# Side-chain replacements in a nanobody against a TIM barrel domain protein

The target was a xylose isomerase-like TIM barrel domain-containing protein from Eubacteriales.

Target sequence: MKVTEVEYIVQWAGEHRSYEQKYKEQICFHMCGLFGMDSINCGLMENYSVEHTAQRLRELCYRAGKYTIGVEPMPYSGLPDVKKAWAVVQAAGCDNAKLLLDSWHCVRADQPLDLSVLEGLPAEKIVST

Starting nanobody (numbered sequentially, not by an antibody scheme): QVQLAESGGGLVQPGGSLRLSCSASGGTFINYAFGWYRQAPGKQRELVASILKARFGGTNYADSVKGRFTISRDNVEKRVYLEMNNLKPEDTAVYYCNAADYYYDYWGQGTQVTVSS

Predicted complex (target, then binder):
């Protein structure tokens, strides 16, 4: 079985990171080392500003070191769409942060995906599943 | 394409309970987040409760329903539920099930909930 990414980091943008959250991050980093994987996905339930979230993403990316952080948008979450998730990735300015998109929705959508938000995006800043 | 159908609405006295059900067919159920919305006459449709994709597992509630309403999902039967307890007249509305991904919303036709003595 080939494992290409580790899931999943949450609650990384709060004012205080709980012991449980810190422990889960360490497990994710450890699993990347054990299995030779190079990326970890994250999502965010709580709603924060782009600026606040970007600062916390920079901190997460620093903790991740060489591992890539895939930021996933999710309806009804603190990163509800591609526009906000990309704004956060862009504002963070981390070499190891990317926007994670589910290719199933991009291909199977009955209505064309609005790709204008993706115009000018470097391909290396997008991860597809 | 996912298709949604709500059921379980009706007339109930203040303080009573109802359980709404939303069946989902088509599409891949576990890939959607779901929401329950409501719309009273003359008011804007408002989000009541939401539940994220199965692998995330989170829920959110409007302040007006916290502690009284519970959203849940059954990934095997492909259903989303809204358990409504201690119902009040201001909960009277048409309730809609929503399935959402990055860009698309899919809506049911709604089920009427009326709280009246």

All structures and binding changes here were computed predictions, not measurements.

## Round 1

Given Arg55Leu, Tyr102Gly and Tyr103Leu, the variant was expected to bind about as well as the starting design, which stayed the incumbent.

In CDR2, Leu55 gave up arginine's salt bridges to target Glu7 and Glu72. In CDR3, Tyr102 had rested against target Pro73, Leu101 and Asp102, whereas glycine made a backbone-to-backbone hydrogen bond with target Val82. Leu103 kept the contact with target Val82 but not Leu113. Hydrogen bonds to target Tyr76 and Gln111 also disappeared, and these losses left the tie hard to explain.

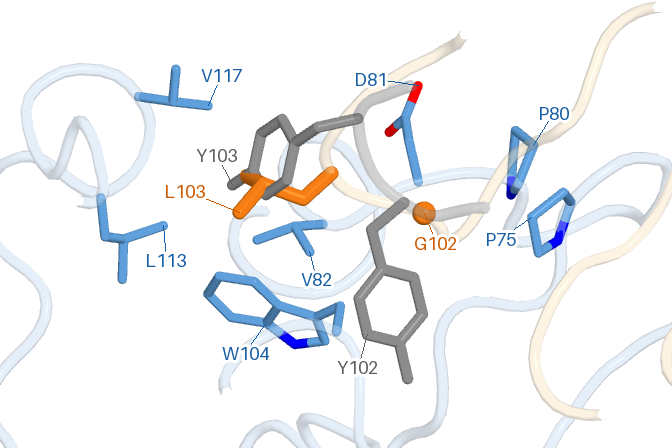
Tyr102Gly and Tyr103Leu near target Pro75, Val82 and Leu113, with old side chains gray, new ones orange and target residues blue. Only one of the repeated predictions is pictured each time, with dashes for its possible hydrogen bonds; the description keeps to bonds found in a majority of the models.

## Round 2

With Phe34Pro, Phe56Leu and Tyr102Trp made, the binder was predicted to bind worse than the incumbent.

No reliable pose emerged, so only the old contacts offered clues. Phe56 in CDR2 had lain against target Tyr8 and Met74, and leucine may have covered them less well. Tryptophan might have crowded Tyr102's site. Phe34 in CDR1 only grazed target Tyr76, but proline there could have disrupted the nanobody's own strand.

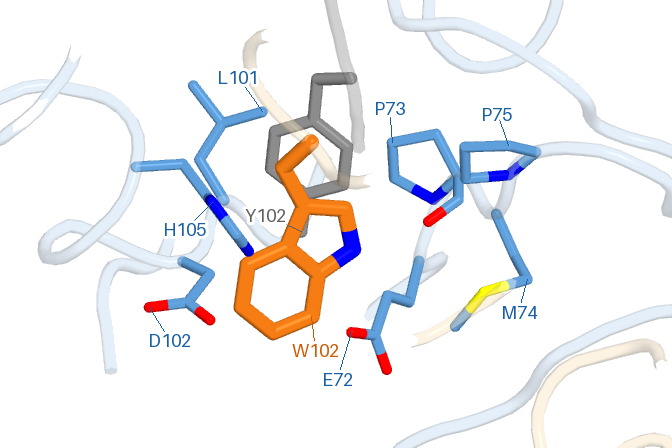
Tyr102Trp, overlaid on the earlier design's pose, near target Pro73, Leu101 and Asp102.

## Round 3

Once Ser50Ile, Leu52Asn and Ala100Phe were in the sequence, predicted affinity was lower.

The variant could not be placed with confidence. Leu52 in CDR2 had contacted target Met45, Met74, Tyr76 and Ser77, a largely hydrophobic patch that probably suited asparagine poorly. The binder's small Ser50 and Ala100 had sat against target Tyr76 and Pro75 respectively, perhaps with little room for anything larger.

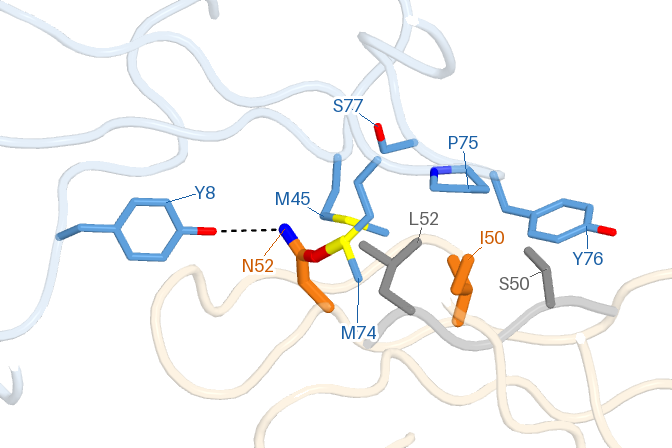
Leu52Asn and Ser50Ile near target Met45, Met74, Tyr76 and Ser77.

## Round 4

In the Gly35Ser, Tyr102Gly variant, the binder's modelled hold on the target was weaker.

Its pose was uncertain. Glycine removed the ring that had met target Pro73, Leu101 and Asp102, but that replacement had been tolerated with different partners in round 1. Suspicion therefore also fell on CDR1 position 35, at the edge of target Tyr76, where even serine may have been too much.

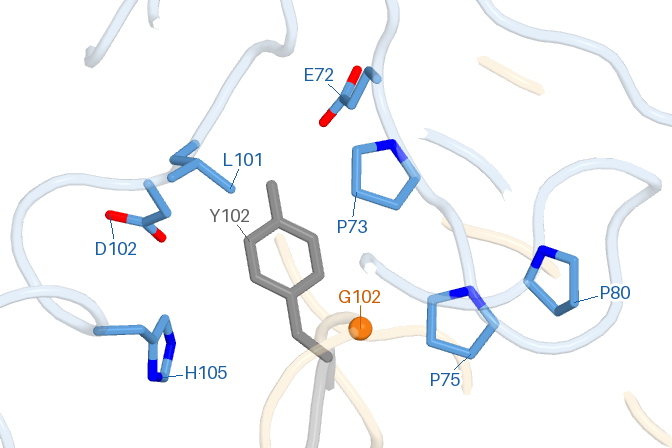
Tyr102Gly near target Pro73, Leu101 and Asp102.

## Round 5

The Ala33Val, Gly35Leu, Tyr102Met variant was computed to bind less strongly than the incumbent.

No dependable complex was obtained. Ala33 in CDR1 had fitted against target Pro75 and Tyr76, with the binder's Gly35 close by, so enlarging both may have crowded that spot. Met102 remained hydrophobic but lacked tyrosine's flat ring, and its share of the loss could not be separated.

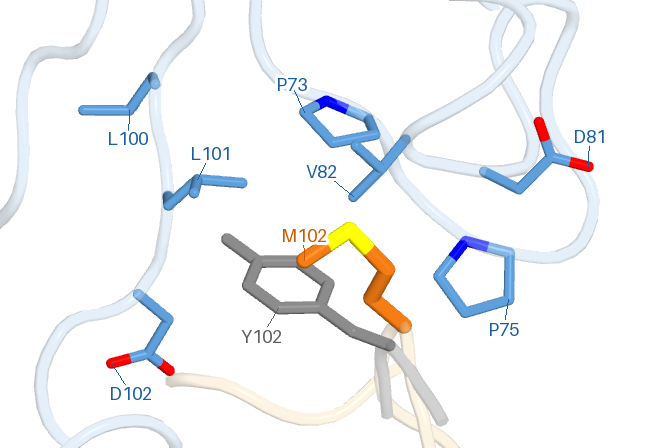
Tyr102Met near target Pro73, Val82 and Leu101.

## Round 6

Given Leu52Gly, Gly58Asp and Tyr102Ser, the variant was expected to fall short of the incumbent in binding.

The binding arrangement was unresolved. The binder lost Leu52's side chain over target Met45 and Met74, along with Tyr102's ring beside target Pro73 and Leu101, which plausibly cost nonpolar packing in both places. Asp58 also put a charge in CDR2 where glycine had brushed target Met45.

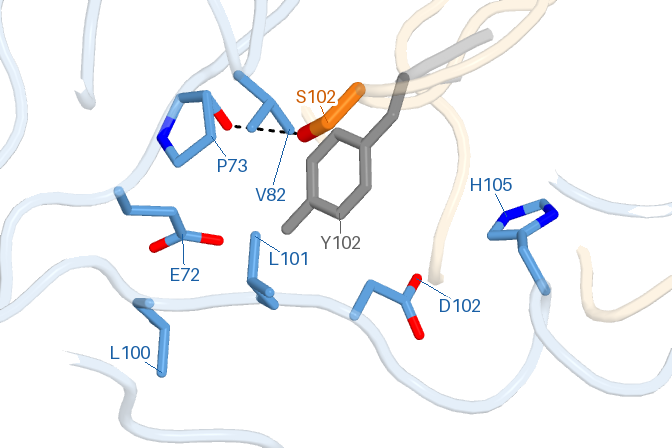
Tyr102Ser near target Pro73, Leu101 and Asp102.

## Round 7

With Asn31Tyr, Arg55Tyr and Thr59Trp made, the binder was predicted to bind better, and it became the incumbent.

In CDR1, Asn31 had hardly reached target Trp104 and His105, whereas tyrosine packed against both. Tyr55 exchanged arginine's salt bridges for a hydrogen bond to target Glu72 and packing on Glu72 and Met74. Trp59, like threonine before it, only skimmed target Met45. Elsewhere, the binder's Phe56 gained target Leu44, while its Lys53 lost a salt bridge to target Glu72.

Aromatic packing seemed to outweigh the lost charge pairs, though no single replacement could take the credit.

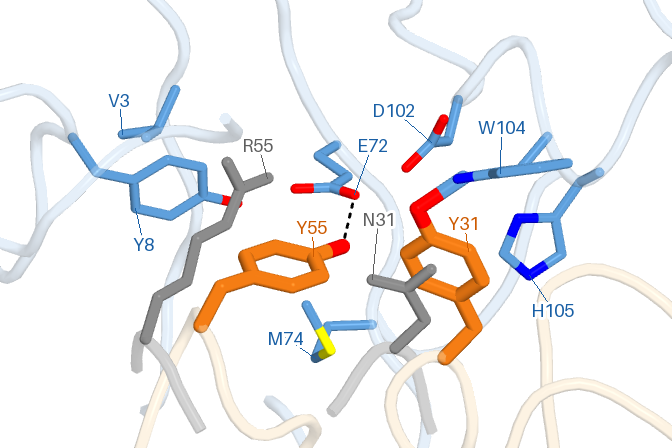
Arg55Tyr and Asn31Tyr near target Glu72, Met74, Trp104 and His105.

## Round 8

Once Gly35Pro and Leu52Ser were in the sequence, predicted affinity was far lower than the incumbent's.

There was no trustworthy pose to inspect. Serine was probably too short and polar to replace Leu52 against target Met45, Met74 and Tyr76. Proline at binder position 35, beside the same target tyrosine, removed a backbone NH and may have distorted the strand.

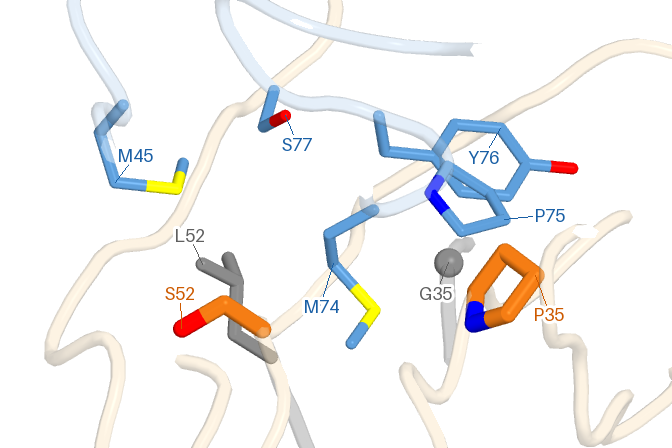
Leu52Ser and Gly35Pro near target Met45, Met74 and Tyr76.

## Round 9

In the Tyr32Arg, Lys53Arg, Tyr103Phe variant, the modelled hold on the target was weaker.

Tyr32 in CDR1 had made no steady contact, while arginine formed salt bridges with target Glu72 and Asp102 and packed on Met74. Phe103 added target Val82 and Cys106 to its existing partners, Leu113 and Val117. However, Arg53 left target Met74, and the binder's Tyr55 lost its packing on target Glu72 and Met74 while gaining Tyr8.

The contacts did not clearly explain the drop. The new salt bridges may not have repaid the cost of stripping water from charged groups.

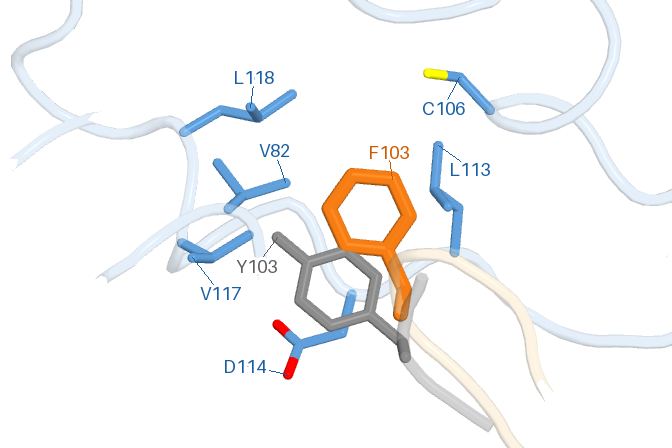
Tyr103Phe near target Val82, Cys106, Leu113 and Val117.

## Round 10

The Tyr31Ile, Leu52Ile, Tyr102Glu variant was computed to bind far less strongly than the incumbent.

It had no convincing pose. The incumbent's Tyr102 packed against and hydrogen-bonded to target Glu72 and Asp102, so glutamate there risked charge repulsion. Ile31 gave up the ring that had met target Trp104 and His105. Ile52 stayed hydrophobic, but its branching near the backbone may have fitted target Met45 and Met74 less well.

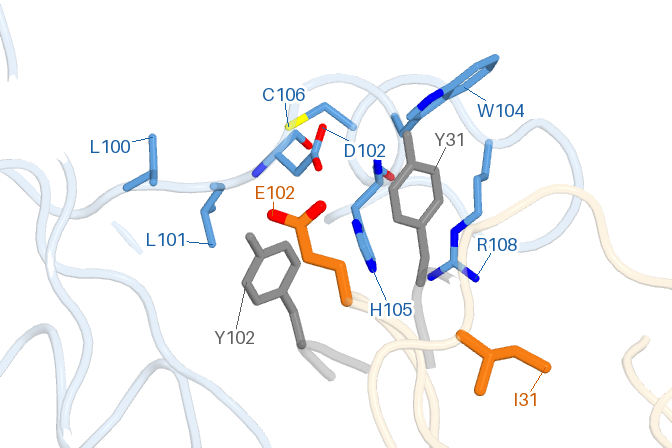
Tyr102Glu and Tyr31Ile, overlaid on the earlier design's pose, near target Leu101, Asp102, Trp104 and His105.

## Round 11

Given Asn98Leu and Ala100Met, the variant was expected to fall far short of the incumbent in binding.

Its placement was unreliable. Asn98 in CDR3 had hydrogen-bonded to target Tyr76, which a leucine side chain could not do. Methionine, like phenylalanine in round 3, added bulk where Ala100 had sat against target Pro75. Either a lost polar partner or crowding could have been responsible.

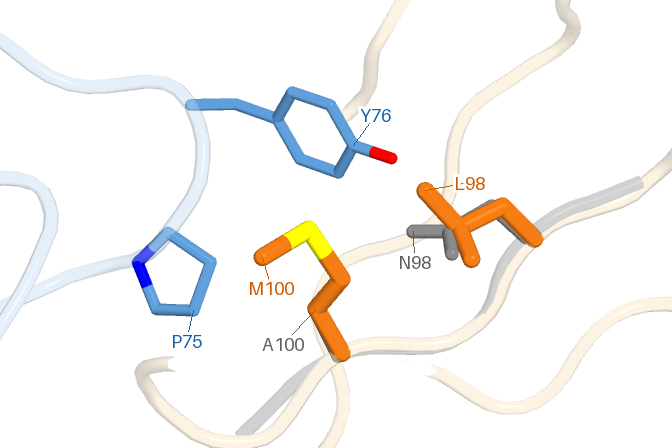
Ala100Met and Asn98Leu, overlaid on the earlier design's pose, near target Pro75 and Tyr76.

## Round 12

With Lys53Pro and Asp105Asn made, the binder was predicted to bind far better, and it took over as the incumbent.

Pro53 packed on target Met74, as lysine had, and CDR3 position 105 made no steady contact before or after. The binder's Tyr55 swapped target Met74 for Tyr8, and its Phe56 gained target Ser77. Its Tyr31 stopped packing on target Trp104 and His105.

These shifts hardly accounted for so large a gain. Proline may have stiffened CDR2 in a useful shape while removing a charge that had lost its partner, but Asn105 could also have contributed.

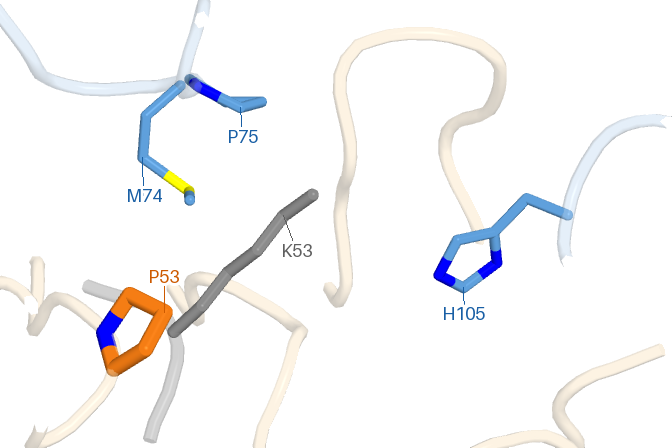
Lys53Pro near target Met74, Pro75 and His105.

## Round 13

Once Asp101Ser, Tyr104Asn and Tyr106Glu were in the sequence, predicted affinity was higher, making this variant the incumbent.

All the replacements lay in CDR3. Asp101 had hydrogen-bonded to target His105, whereas serine only grazed target Pro75. Asn104 lost tyrosine's packing on target Gln111 and Leu113 and the hydrogen bond to the Gln111 backbone. Glu106 dropped a marginal contact with target Gln111, and the binder's Tyr102 stopped packing on target Asp102.

Lost contacts could not explain the gain, but they suggested that this edge of the interface was dispensable.

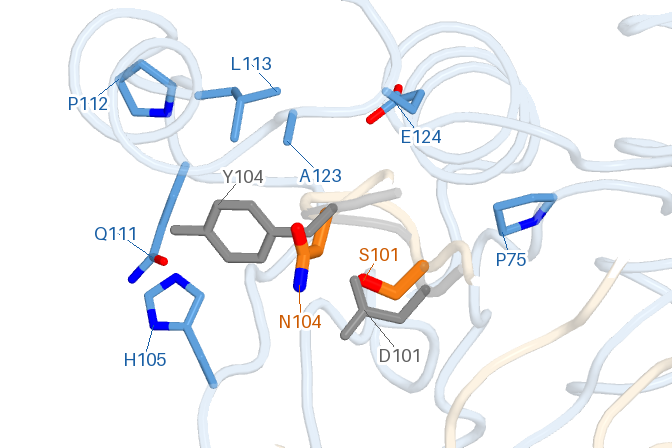
Tyr104Asn and Asp101Ser near target Pro75, His105, Gln111 and Leu113.

## Round 14

In the Tyr31Ser, Leu52Gly, Trp59Thr variant, the modelled hold on the target was far weaker.

No clear pose was found. The binder's Tyr31 and Trp59 had only brushed target Met74 and Met45 respectively, while Leu52 had packed on both. Losing the leucine side chain was thus the likeliest cause, although it was not tested alone.

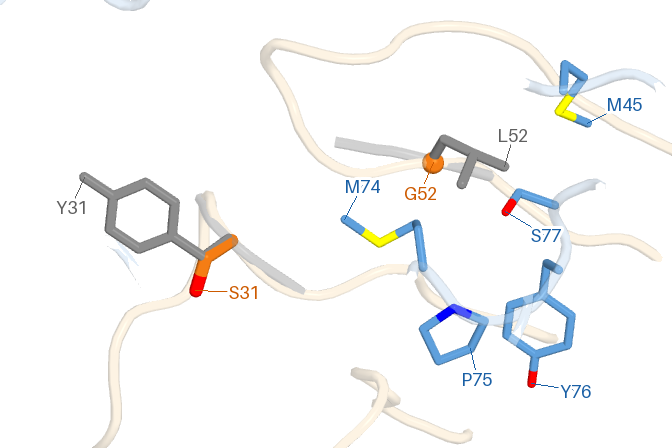
Tyr31Ser and Leu52Gly, overlaid on the earlier design's pose, near target Met45, Met74 and Tyr76.

## Round 15

The Phe34Leu, Leu52Phe, Pro53Lys variant was computed to bind far less strongly than the incumbent.

The complex was again uncertain. Phenylalanine may have been too bulky for Leu52's place against target Met45 and Met74, and Lys53 gave up any rigidity that proline had supplied beside that Met74. Phe34 had scarcely touched target Tyr76, so any effect of Leu34 probably came through the nanobody's core.

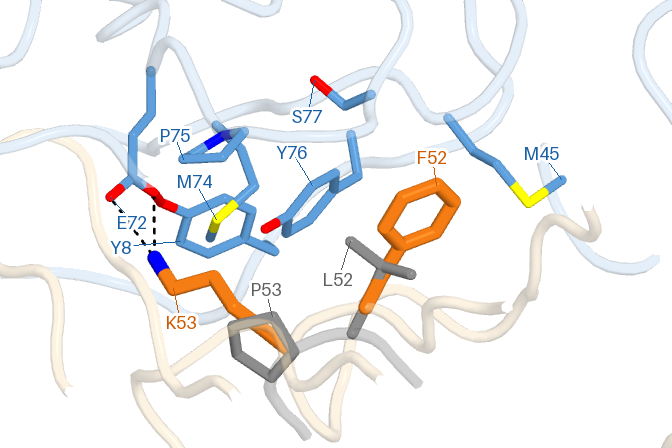
Leu52Phe and Pro53Lys near target Met45, Met74 and Tyr76.

## Round 16

Given Gly35Ile and Gly57Met, the variant was expected to fall well below the incumbent in binding.

It could not be positioned reliably. The binder's Gly35 and Gly57 had made only glancing contact with target Tyr76 and Met45 respectively. Glycine can permit close approach or a tight turn, so the added side chains may have blocked the fit or bent CDR2.

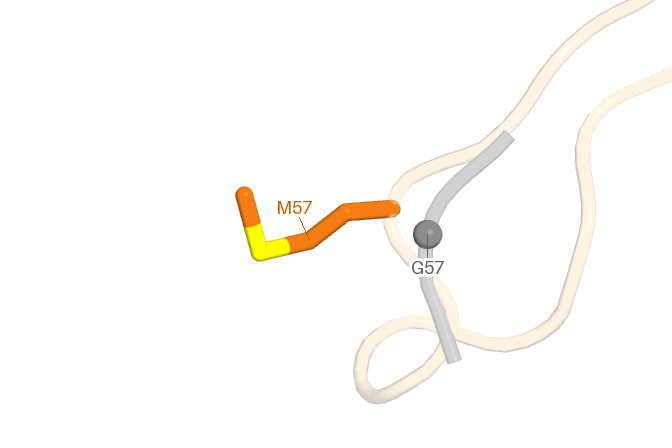
Gly57Met, overlaid on the earlier design's pose, with no target residue close enough to be drawn.

## The resulting design and the target's preferences

The best design came from round 13. It carried Asn31Tyr, Lys53Pro, Arg55Tyr, Thr59Trp, Asp101Ser, Tyr104Asn, Asp105Asn and Tyr106Glu, and was predicted to bind far better than the start, with a confidently modelled interface.

Final sequence: QVQLAESGGGLVQPGGSLRLSCSASGGTFIYYAFGWYRQAPGKQRELVASILPAYFGGWNYADSVKGRFTISRDNVEKRVYLEMNNLKPEDTAVYYCNAASYYNNEWGQGTQVTVSS

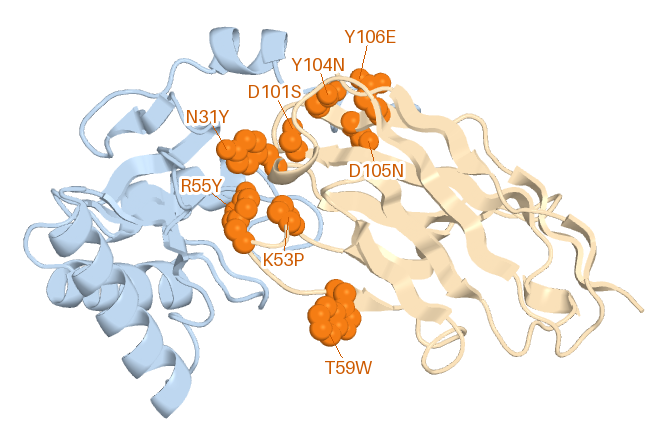
The whole final complex, with the target pale blue, the binder pale orange and side chains that differ from the start as orange spheres.

The predictions favored a close fit around target Pro75 and Tyr76. The binder's Tyr37 and Asn98 hydrogen-bonded to Tyr76, its Ala33, Leu47 and Ser50 packed against that residue, and its Ala100 met Pro75. Small side chains appeared to suit positions 33, 50 and 100, and every variant that replaced Gly35 lost ground.

Around target Met45 and Met74, they favored a hydrophobic CDR2 with Leu52, Pro53 and a broadly packed Phe56. Every variant that replaced Leu52 fared worse, whether the newcomer was small, polar or hydrophobic. The binder's Tyr55 combined packing on target Tyr8 with a hydrogen bond to Glu72. In CDR3, Tyr102 against target Pro73, Val82 and Leu101 was the safest choice, although glycine tied in one combination.

Since replacements always came in groups, these preferences remained inferences. The predictions argued against crowding target Pro75 and Tyr76, putting proline at binder positions 34 or 35, placing an acid at binder position 102, or counting on extra salt bridges to improve binding.